# Minibinder mutations against a Ligilactobacillus minor capsid protein

Target sequence: MMPLVSRKLCKQSISLLKESAKKDRFGKSVTTTTGTEIKNVLVQEQTIYSGTNDNRQVTANAVAFLFDKISSPMPQLDRHSVGKKIEYHGQQWTITNLVTNYYPTNPNKVFSYEIEVL

Starting binder: MEERYMRFFERIRPRLKSPEELEELEELKKEVKEMIKKGEADPHLRSILMTAMLNGLPPRKALKMAKLLMKNEEFLRLFDEGNIEEIERLIEEN

Modelled complex:
Amino acid sequence: MMPLVSRKLCKQSISLLKESAKKDRFGKSVTTTTGTEIKNVLVQEQTIYSGTNDNRQVTANAVAFLFDKISSPMPQLDRHSVGKKIEYHGQQWTITNLVTNYYPTNPNKVFSYEIEVL
Amino acid sequence: MEERYMRFFERIRPRLKSPEELEELEELKKEVKEMIKKGEADPHLRSILMTAMLNGLPPRKALKMAKLLMKNEEFLRLFDEGNIEEIERLIEEN
């Protein structure tokens, strides 16, 4: 039996962070951060090793996979999302790359996102 | 080879459990490279392969599944509709 995409793969959550700059009543810029929680996400922490011989360092990378009809809410992301941040397990990660996959029979509808973070 | 496939292969490599699956990944890389050169790589090939291997299909079987899906529009419609159980049943019949 071949395995297929299942909701059981997507047990994690992330928050998409948005920063906004506002001026207070004195005209001073204040930055605020808000988060939108996205549930039913698959997060894969990818281990990248660097170094020589037996003295290798682990560099943490992660990918958050969002799937239409599984991940909720499904955000609207594009190339301008790169550089923004997410929160996962109490830590902030910066989006370094975004891959958008579309449905084969509907090229304007997003099937999934791969949000690469560092 | 296109950067999006190189990143895909790096995503999948840690999920492979055996030397045999790692060897199959190298075969998959060669096959994808050839398909791209021939212009036979459907735009959705990467996403289908990733979906299959995220679910635990070894690389050789994932490629076979992807080729079947790309050749049969009914399978693609079932994929778009999220009817994964029917896709699984039909693939087992073939």
């Amino acid at each position: 039996m071949m395995p297929l995409v299942s909701r059981k793969l997507c047990k994690q959550s992330i928050s998409l962070l948005k920063e906004s700059a506002k001026k207070d009543r004195f005209g001073k810029s204040v930055t605020t951060t808000t988060g939108t929680e996205i549930k039913n996400v698959l997060v894969q922490e990818q281990t990248i090793y660097s170094g020589t011989n037996d003295n290798r360092q682990v560099t943490a990378n992660a990918v958050a996979f969002l799937f239409d009809k599984i991940s909720s809410p499904m955000p609207q992301l594009d190339r301008h999302s790169v550089g923004k941040k997410i929160e996962y397990h109490g830590q902030q990660w910066t989006i370094t790359n975004l891959v958008t996959n579309y449905y084969p029979t509907n090229p304007n509808k997003v099937f999934s996102y791969e949000i690469e973070v560092l | 080879m296109e950067e999006r496939y190189m990143r895909f292969f790096e995503r999948i490599r840690p999920r492979l459990k055996s030397p045999e699956e790692l060897e199959e990944l190298e075969e998959l890389k060669k096959e994808v490279k050839e398909m791209i050169k021939k212009g036979e790589a459907d735009p959705h090939l990467r996403s289908i392969l990733m979906t299959a291997m995220l679910n635990g299909l070894p690389p050789r079987k994932a490629l076979k599944m992807a080729k079947l899906l790309m050749k049969n529009e009914e399978f693609l419609r079932l994929f778009d509709e999220g009817n994964i159980e029917e896709i699984e049943r039909l693939i087992e019949e073939n």

All structures and binding outcomes here are computed predictions, not experimental measurements.

## Step 1: Arg7→Lys/Arg46→Lys/Arg77→Met/Glu92→Ile

Binder Arg7 and Arg46 form salt bridges with target Glu116 and Glu114. Arg77 grazes target Thr105, and Glu92 has no stable contact. Together, the mutations are predicted to decrease affinity, so the starting binder remains the parent. The variant cannot be placed reliably; lysine keeps the charge but may lack arginine's reach.

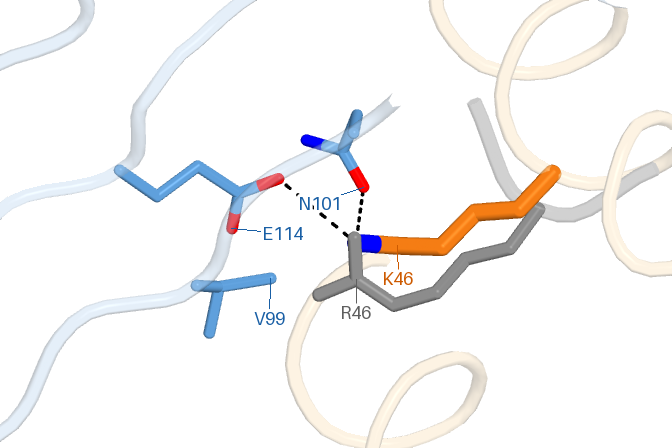
Arg46→Lys near target Val99, Asn101 and Glu114, with the old side chain gray, the new one orange and target residues blue. In every panel, a dashed line is a polar contact in that particular model; only those that persist from model to model count as bonds in the text.

## Step 2: Arg46→Ile/Asp80→Thr/Ile84→Met/Glu92→Asp

Alongside the Arg46 bridge and noncontacting Glu92, this step changes Ile84, which rests on target Leu4, and Asp80, which hydrogen-bonds to the backbone and side chain of target Thr105. The predicted interface is worse than the parent's. No dependable pose emerges, perhaps because two polar anchors change at once.

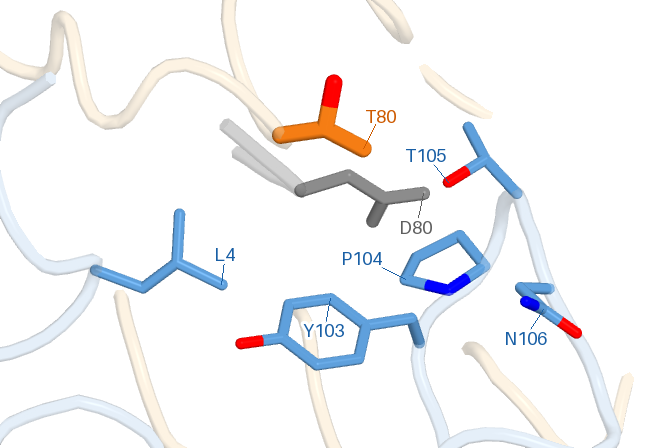
Asp80→Thr near target Tyr103, Pro104 and Thr105.

## Step 3: Arg7→Lys/Asp80→Gly

These binder residues hold target Glu116 and Thr105, respectively. The model estimates that the pair diminishes binding. Placement is uncertain, and although glycine cannot supply aspartate's side-chain hydrogen bonds, either mutation could be responsible.

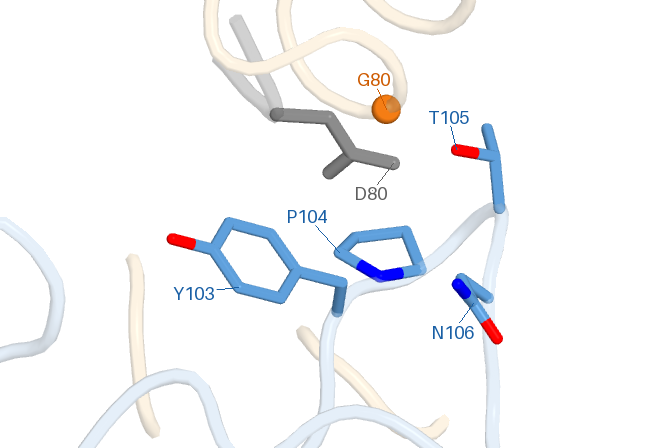
Asp80→Gly overlaid on the parent's pose, near target Tyr103, Pro104 and Thr105.

## Step 4: Ile87→Leu

Ile87, in the binder's sixth helix, lies against target Leu4. With leucine, the interface is expected to become neither stronger nor weaker, and the parent stays. Leu87 makes no lasting contact, suggesting that this position contributes little here.

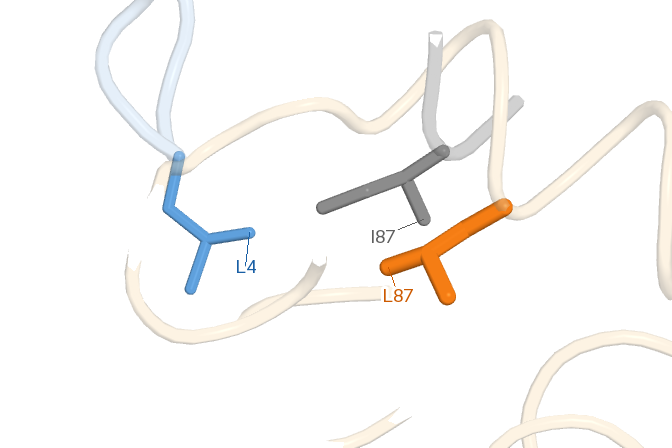
Ile87→Leu near target Leu4.

## Step 5: His44→Phe/Asn55→Met

In binder helix 3, His44 touches target Pro104, while Asn55 hydrogen-bonds to the target's Leu4 backbone and contacts Val5. Set against the parent, the variant shows inferior predicted binding. Its pose is unresolved, but methionine's inability to replace that hydrogen bond may contribute.

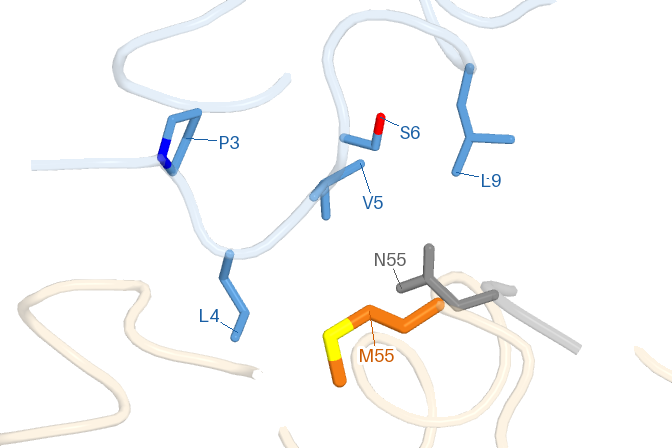
Asn55→Met near target Leu4, Val5 and Ser6.

## Step 6: Arg46→Lys/Ser47→Pro/Asn55→Trp/Asp80→Glu

Binder Ser47 contacts target Asn101; the other three residues anchor target Glu114, Leu4 and Thr105. These mutations lower predicted affinity. The model finds no convincing arrangement, possibly because proline distorts helix 3 or tryptophan crowds the interface.

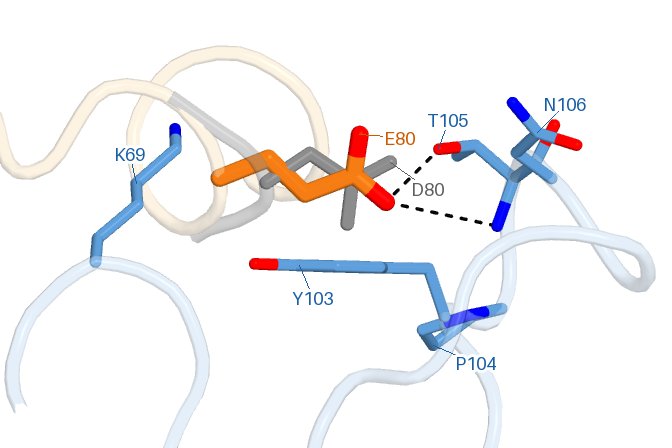
Asp80→Glu near target Lys69, Tyr103 and Thr105.

## Step 7: Arg46→Tyr/Asp80→Gln

Both charged binder residues, partners of target Glu114 and Thr105, become neutral. The modelled interface is poorer than the parent's, which is still the starting design. No pose is trustworthy. Tyrosine cannot form the salt bridge, though its effect is inseparable from glutamine's.

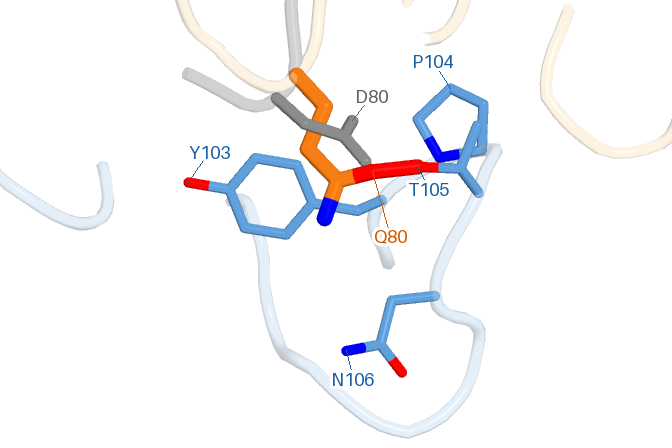
Asp80→Gln near target Tyr103, Pro104 and Thr105.

## Step 8: Arg7→Met/Glu88→Arg

Binder Arg7 pairs with target Glu116, while Glu88 has no regular partner. The model estimates essentially unchanged binding, and neither mutation is kept. Met7 lies against target Ile48 and Glu116, and Arg88 remains unengaged. Binder Arg11 also loses its Glu116 bridge but gains target Phe65, so new packing may offset lost charge pairing.

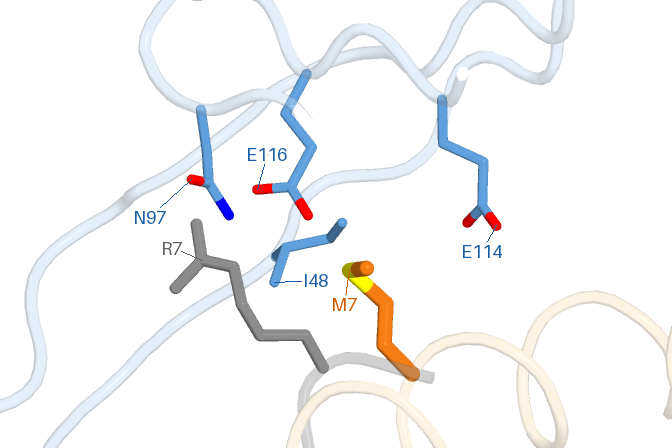
Arg7→Met near target Ile48, Glu114 and Glu116.

## Step 9: Arg11→Lys/Phe79→Tyr

Arg11, in binder helix 1, bridges to target Glu116, touches Val63 and hydrogen-bonds to Gln44 and Gln46. Binder Phe79 meets target Pro104 and Phe111. Under these mutations the predicted interface becomes stronger, making this the new parent.

Lys11 loses the Gln46 hydrogen bond but bridges both target Glu114 and Glu116, adding packing against Ile48 and Phe65. Tyr79 trades target Phe111 for Leu4. Lysine's flexible chain and charged tip plausibly suit these mixed hydrophobic and acidic strands, although neither mutation is tested alone.

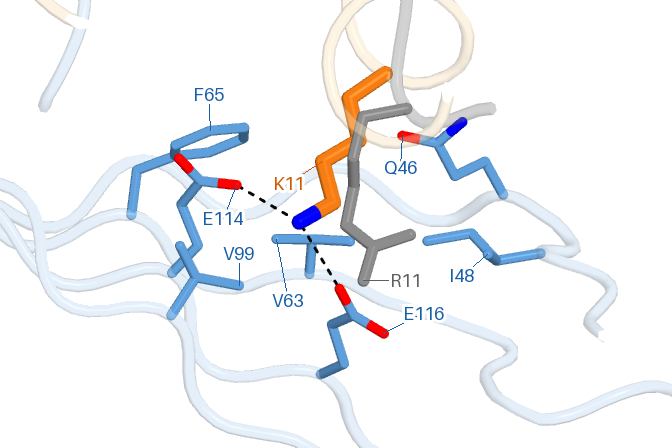
Arg11→Lys near target Ile48, Val63, Phe65, Glu114 and Glu116.

## Step 10: Ser47→Ile

Binder Ser47 now hydrogen-bonds to the backbone of target Tyr102. Compared with the parent, the isoleucine variant has superior predicted binding and is carried forward. Ile47 nestles against target Asn101, Pro104 and Phe111. Covering this largely nonpolar patch probably outweighs the lost hydrogen bond.

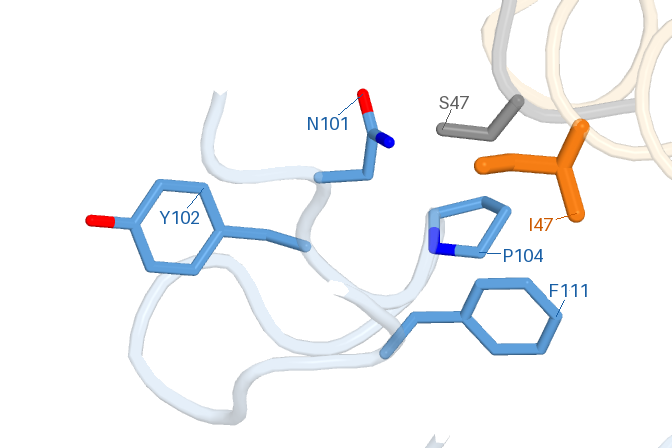
Ser47→Ile near target Asn101, Tyr102, Pro104 and Phe111.

## Step 11: Lys11→Arg/Arg15→Leu/Leu54→Met/Asn55→Met

Binder Lys11 holds both target glutamates, and Arg15 hydrogen-bonds to target Gln44. Leu54 contacts target Val5, Phe65 and Phe67, while Asn55 bonds to the target backbone at Leu4 and Ser6. The mutations sharply decrease predicted affinity and are dropped. No reliable pose remains, perhaps because positions 15 and 55 both lose their polar groups.

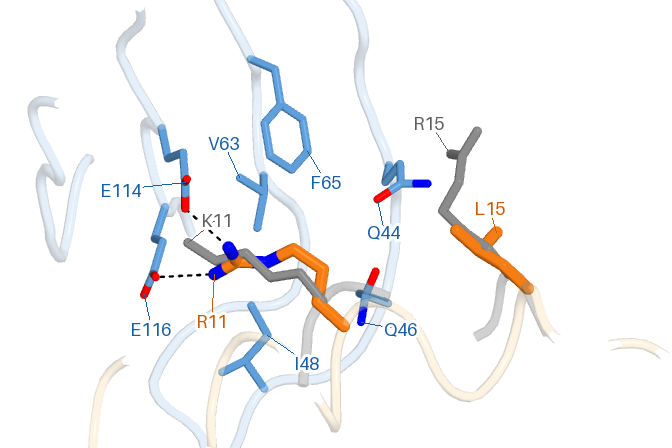
Lys11→Arg/Arg15→Leu near target Gln44, Gln46, Glu114 and Glu116.

## Step 12: Asn55→Gln

This mutation lengthens the binder side chain that holds the target's Leu4 and Ser6 backbone. The computed interface is far worse than the parent's, which stays. The pose shifts, and Gln55 only brushes target Ser6 and Leu9. In this background, the extra methylene apparently puts the amide out of register.

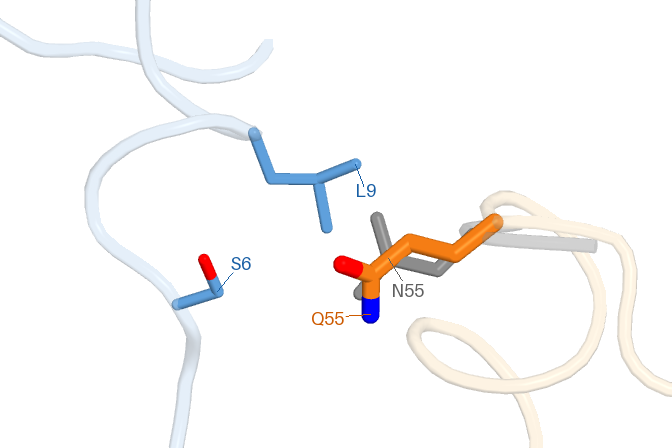
Asn55→Gln near target Ser6 and Leu9, with the parent overlaid on the variant's pose.

## Step 13: Arg4→Tyr/His44→Asn/Asn55→Gln/Tyr79→Phe

Binder Arg4 hydrogen-bonds to target Asn101 and the Thr100 backbone, and His44 touches target Pro104. Asn55 holds its backbone partners, while Tyr79 now only grazes target Leu4. The model estimates that this combination boosts binding, and it becomes the parent.

Tyr4 keeps the Asn101 bond and covers target Val99, Asn44 retains Pro104, and Phe79 contacts target Leu4, Pro104 and Phe111. Gln55 now makes both backbone hydrogen bonds and packs against target Leu4, Val5 and Leu9. Given step 12, the accompanying mutations probably support a pose that accommodates glutamine, but none can be credited individually.

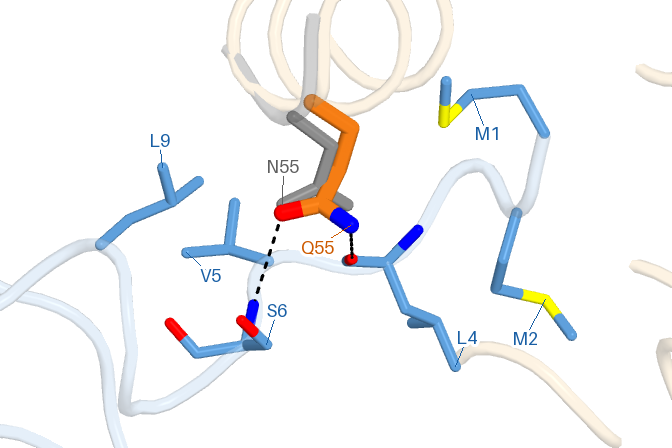
Asn55→Gln near target Leu4, Val5, Ser6 and Leu9.

## Step 14: Arg15→Gln/Leu54→Val/Gln55→His/Gly56→Leu

Binder Arg15 engages target Gln44, Leu54 touches Phe65, Gln55 holds the N-terminal backbone, and Gly56 skims Met1. With these mutations the interface is expected to become much weaker, so the parent stands. The pose is undetermined; valine may fall short of Phe65, or leucine may strain the binder loop at position 56.

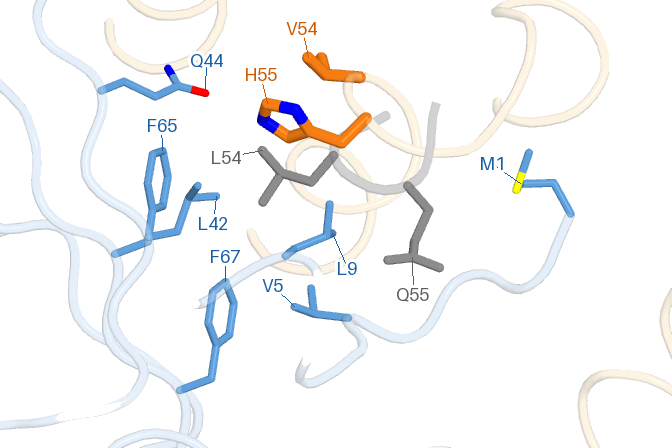
Gln55→His/Leu54→Val overlaid on the parent's pose, near target Val5, Leu9 and Phe65.

## Step 15: Glu3→Asp/Ile47→Met/Phe79→Ile/Asp80→Leu

Binder Glu3 grazes target Ser50, Ile47 and Phe79 share target Phe111, and Asp80 hydrogen-bonds to target Thr105 and Lys69. Against the parent, the variant's predicted binding is markedly inferior, and it is discarded. Asp3 has no stable contact, and Met47 touches target Pro104 and Phe111. Ile79 retains only target Leu4, and Leu80 only Pro104. Losing aromatic packing and the hydrogen bonds together probably loosens the hold on this target loop.

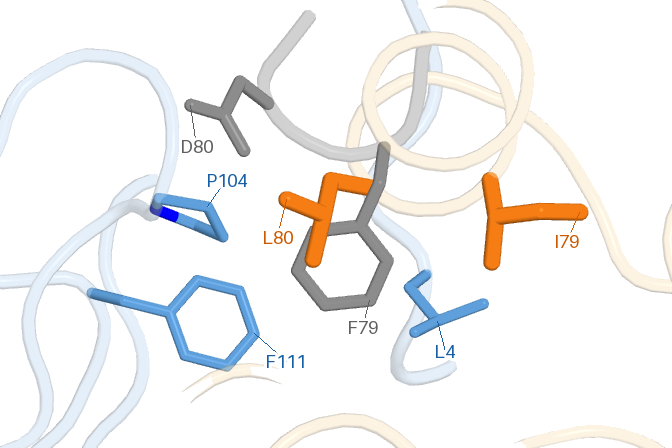
Asp80→Leu/Phe79→Ile near target Leu4, Pro104 and Phe111, with the parent overlaid on the variant's pose.

## Step 16: Lys11→Arg/Gln55→Met/Asp80→Glu/Ile87→Leu

Binder Lys11, Gln55 and Asp80 anchor the target's glutamates, N-terminal backbone and Thr105, respectively; Ile87 touches target Met2 and Leu4. The mutations greatly reduce predicted affinity and are not kept. Arg11 forms neither salt bridge, Met55 touches only target Val5, and Leu87 disengages. Glu80 preserves the Thr105 hydrogen bonds, so the losses at positions 11 and 55 are likelier causes.

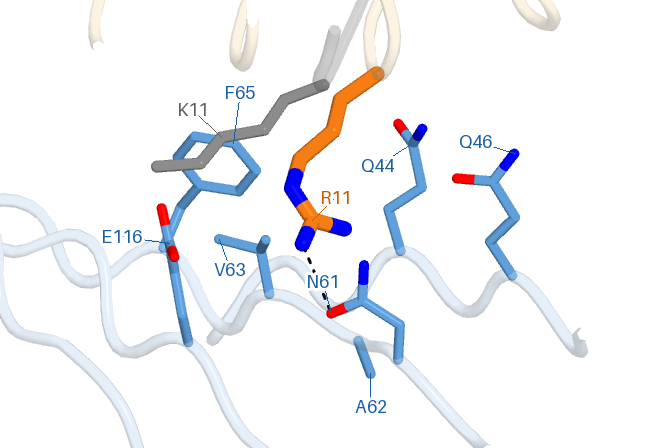
Lys11→Arg near target Gln44, Val63, Phe65 and Glu116.

## The resulting design

The best design comes from step 13 and carries Arg4→Tyr/Arg11→Lys/His44→Asn/Ser47→Ile/Asn55→Gln, with Phe79 restored. Its interface is confidently modelled, and its predicted binding is far better than the starting binder's.

Final binder: MEEYYMRFFEKIRPRLKSPEELEELEELKKEVKEMIKKGEADPNLRIILMTAMLQGLPPRKALKMAKLLMKNEEFLRLFDEGNIEEIERLIEEN

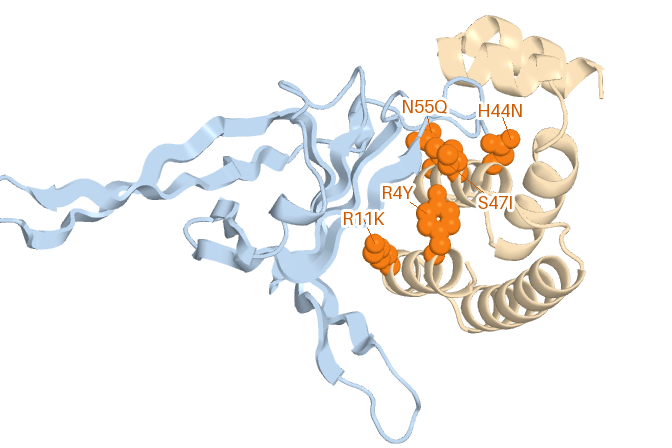
The final complex, with the target pale blue, the binder pale orange and side chains differing from the start as orange spheres.

## What this target wants

On the target's strands, the predictions favor positive charge backed by packing: binder Lys11 reaching Glu114 and Glu116 across Ile48, Val63 and Phe65, flanked by Arg7 and Arg46. Binder Arg15 holds target Gln44, and Leu54 covers Phe65. Position 7 appears to tolerate methionine.

Around target Pro104 and Phe111, they favor hydrophobic side chains, with binder Ile47 the best isolated evidence and Phe79 alongside it. Binder Asp80 supplies hydrogen bonds to target Thr105. The target's N-terminal backbone suits an amide at binder position 55: asparagine, or glutamine with the step 13 mutations.

The predictions argue against introducing Gln55 alone, placing hydrophobic residues at 55 or 80, replacing Arg46, or returning to Arg11. Apart from the first, these cautions rest on combined mutations, so their individual costs remain uncertain.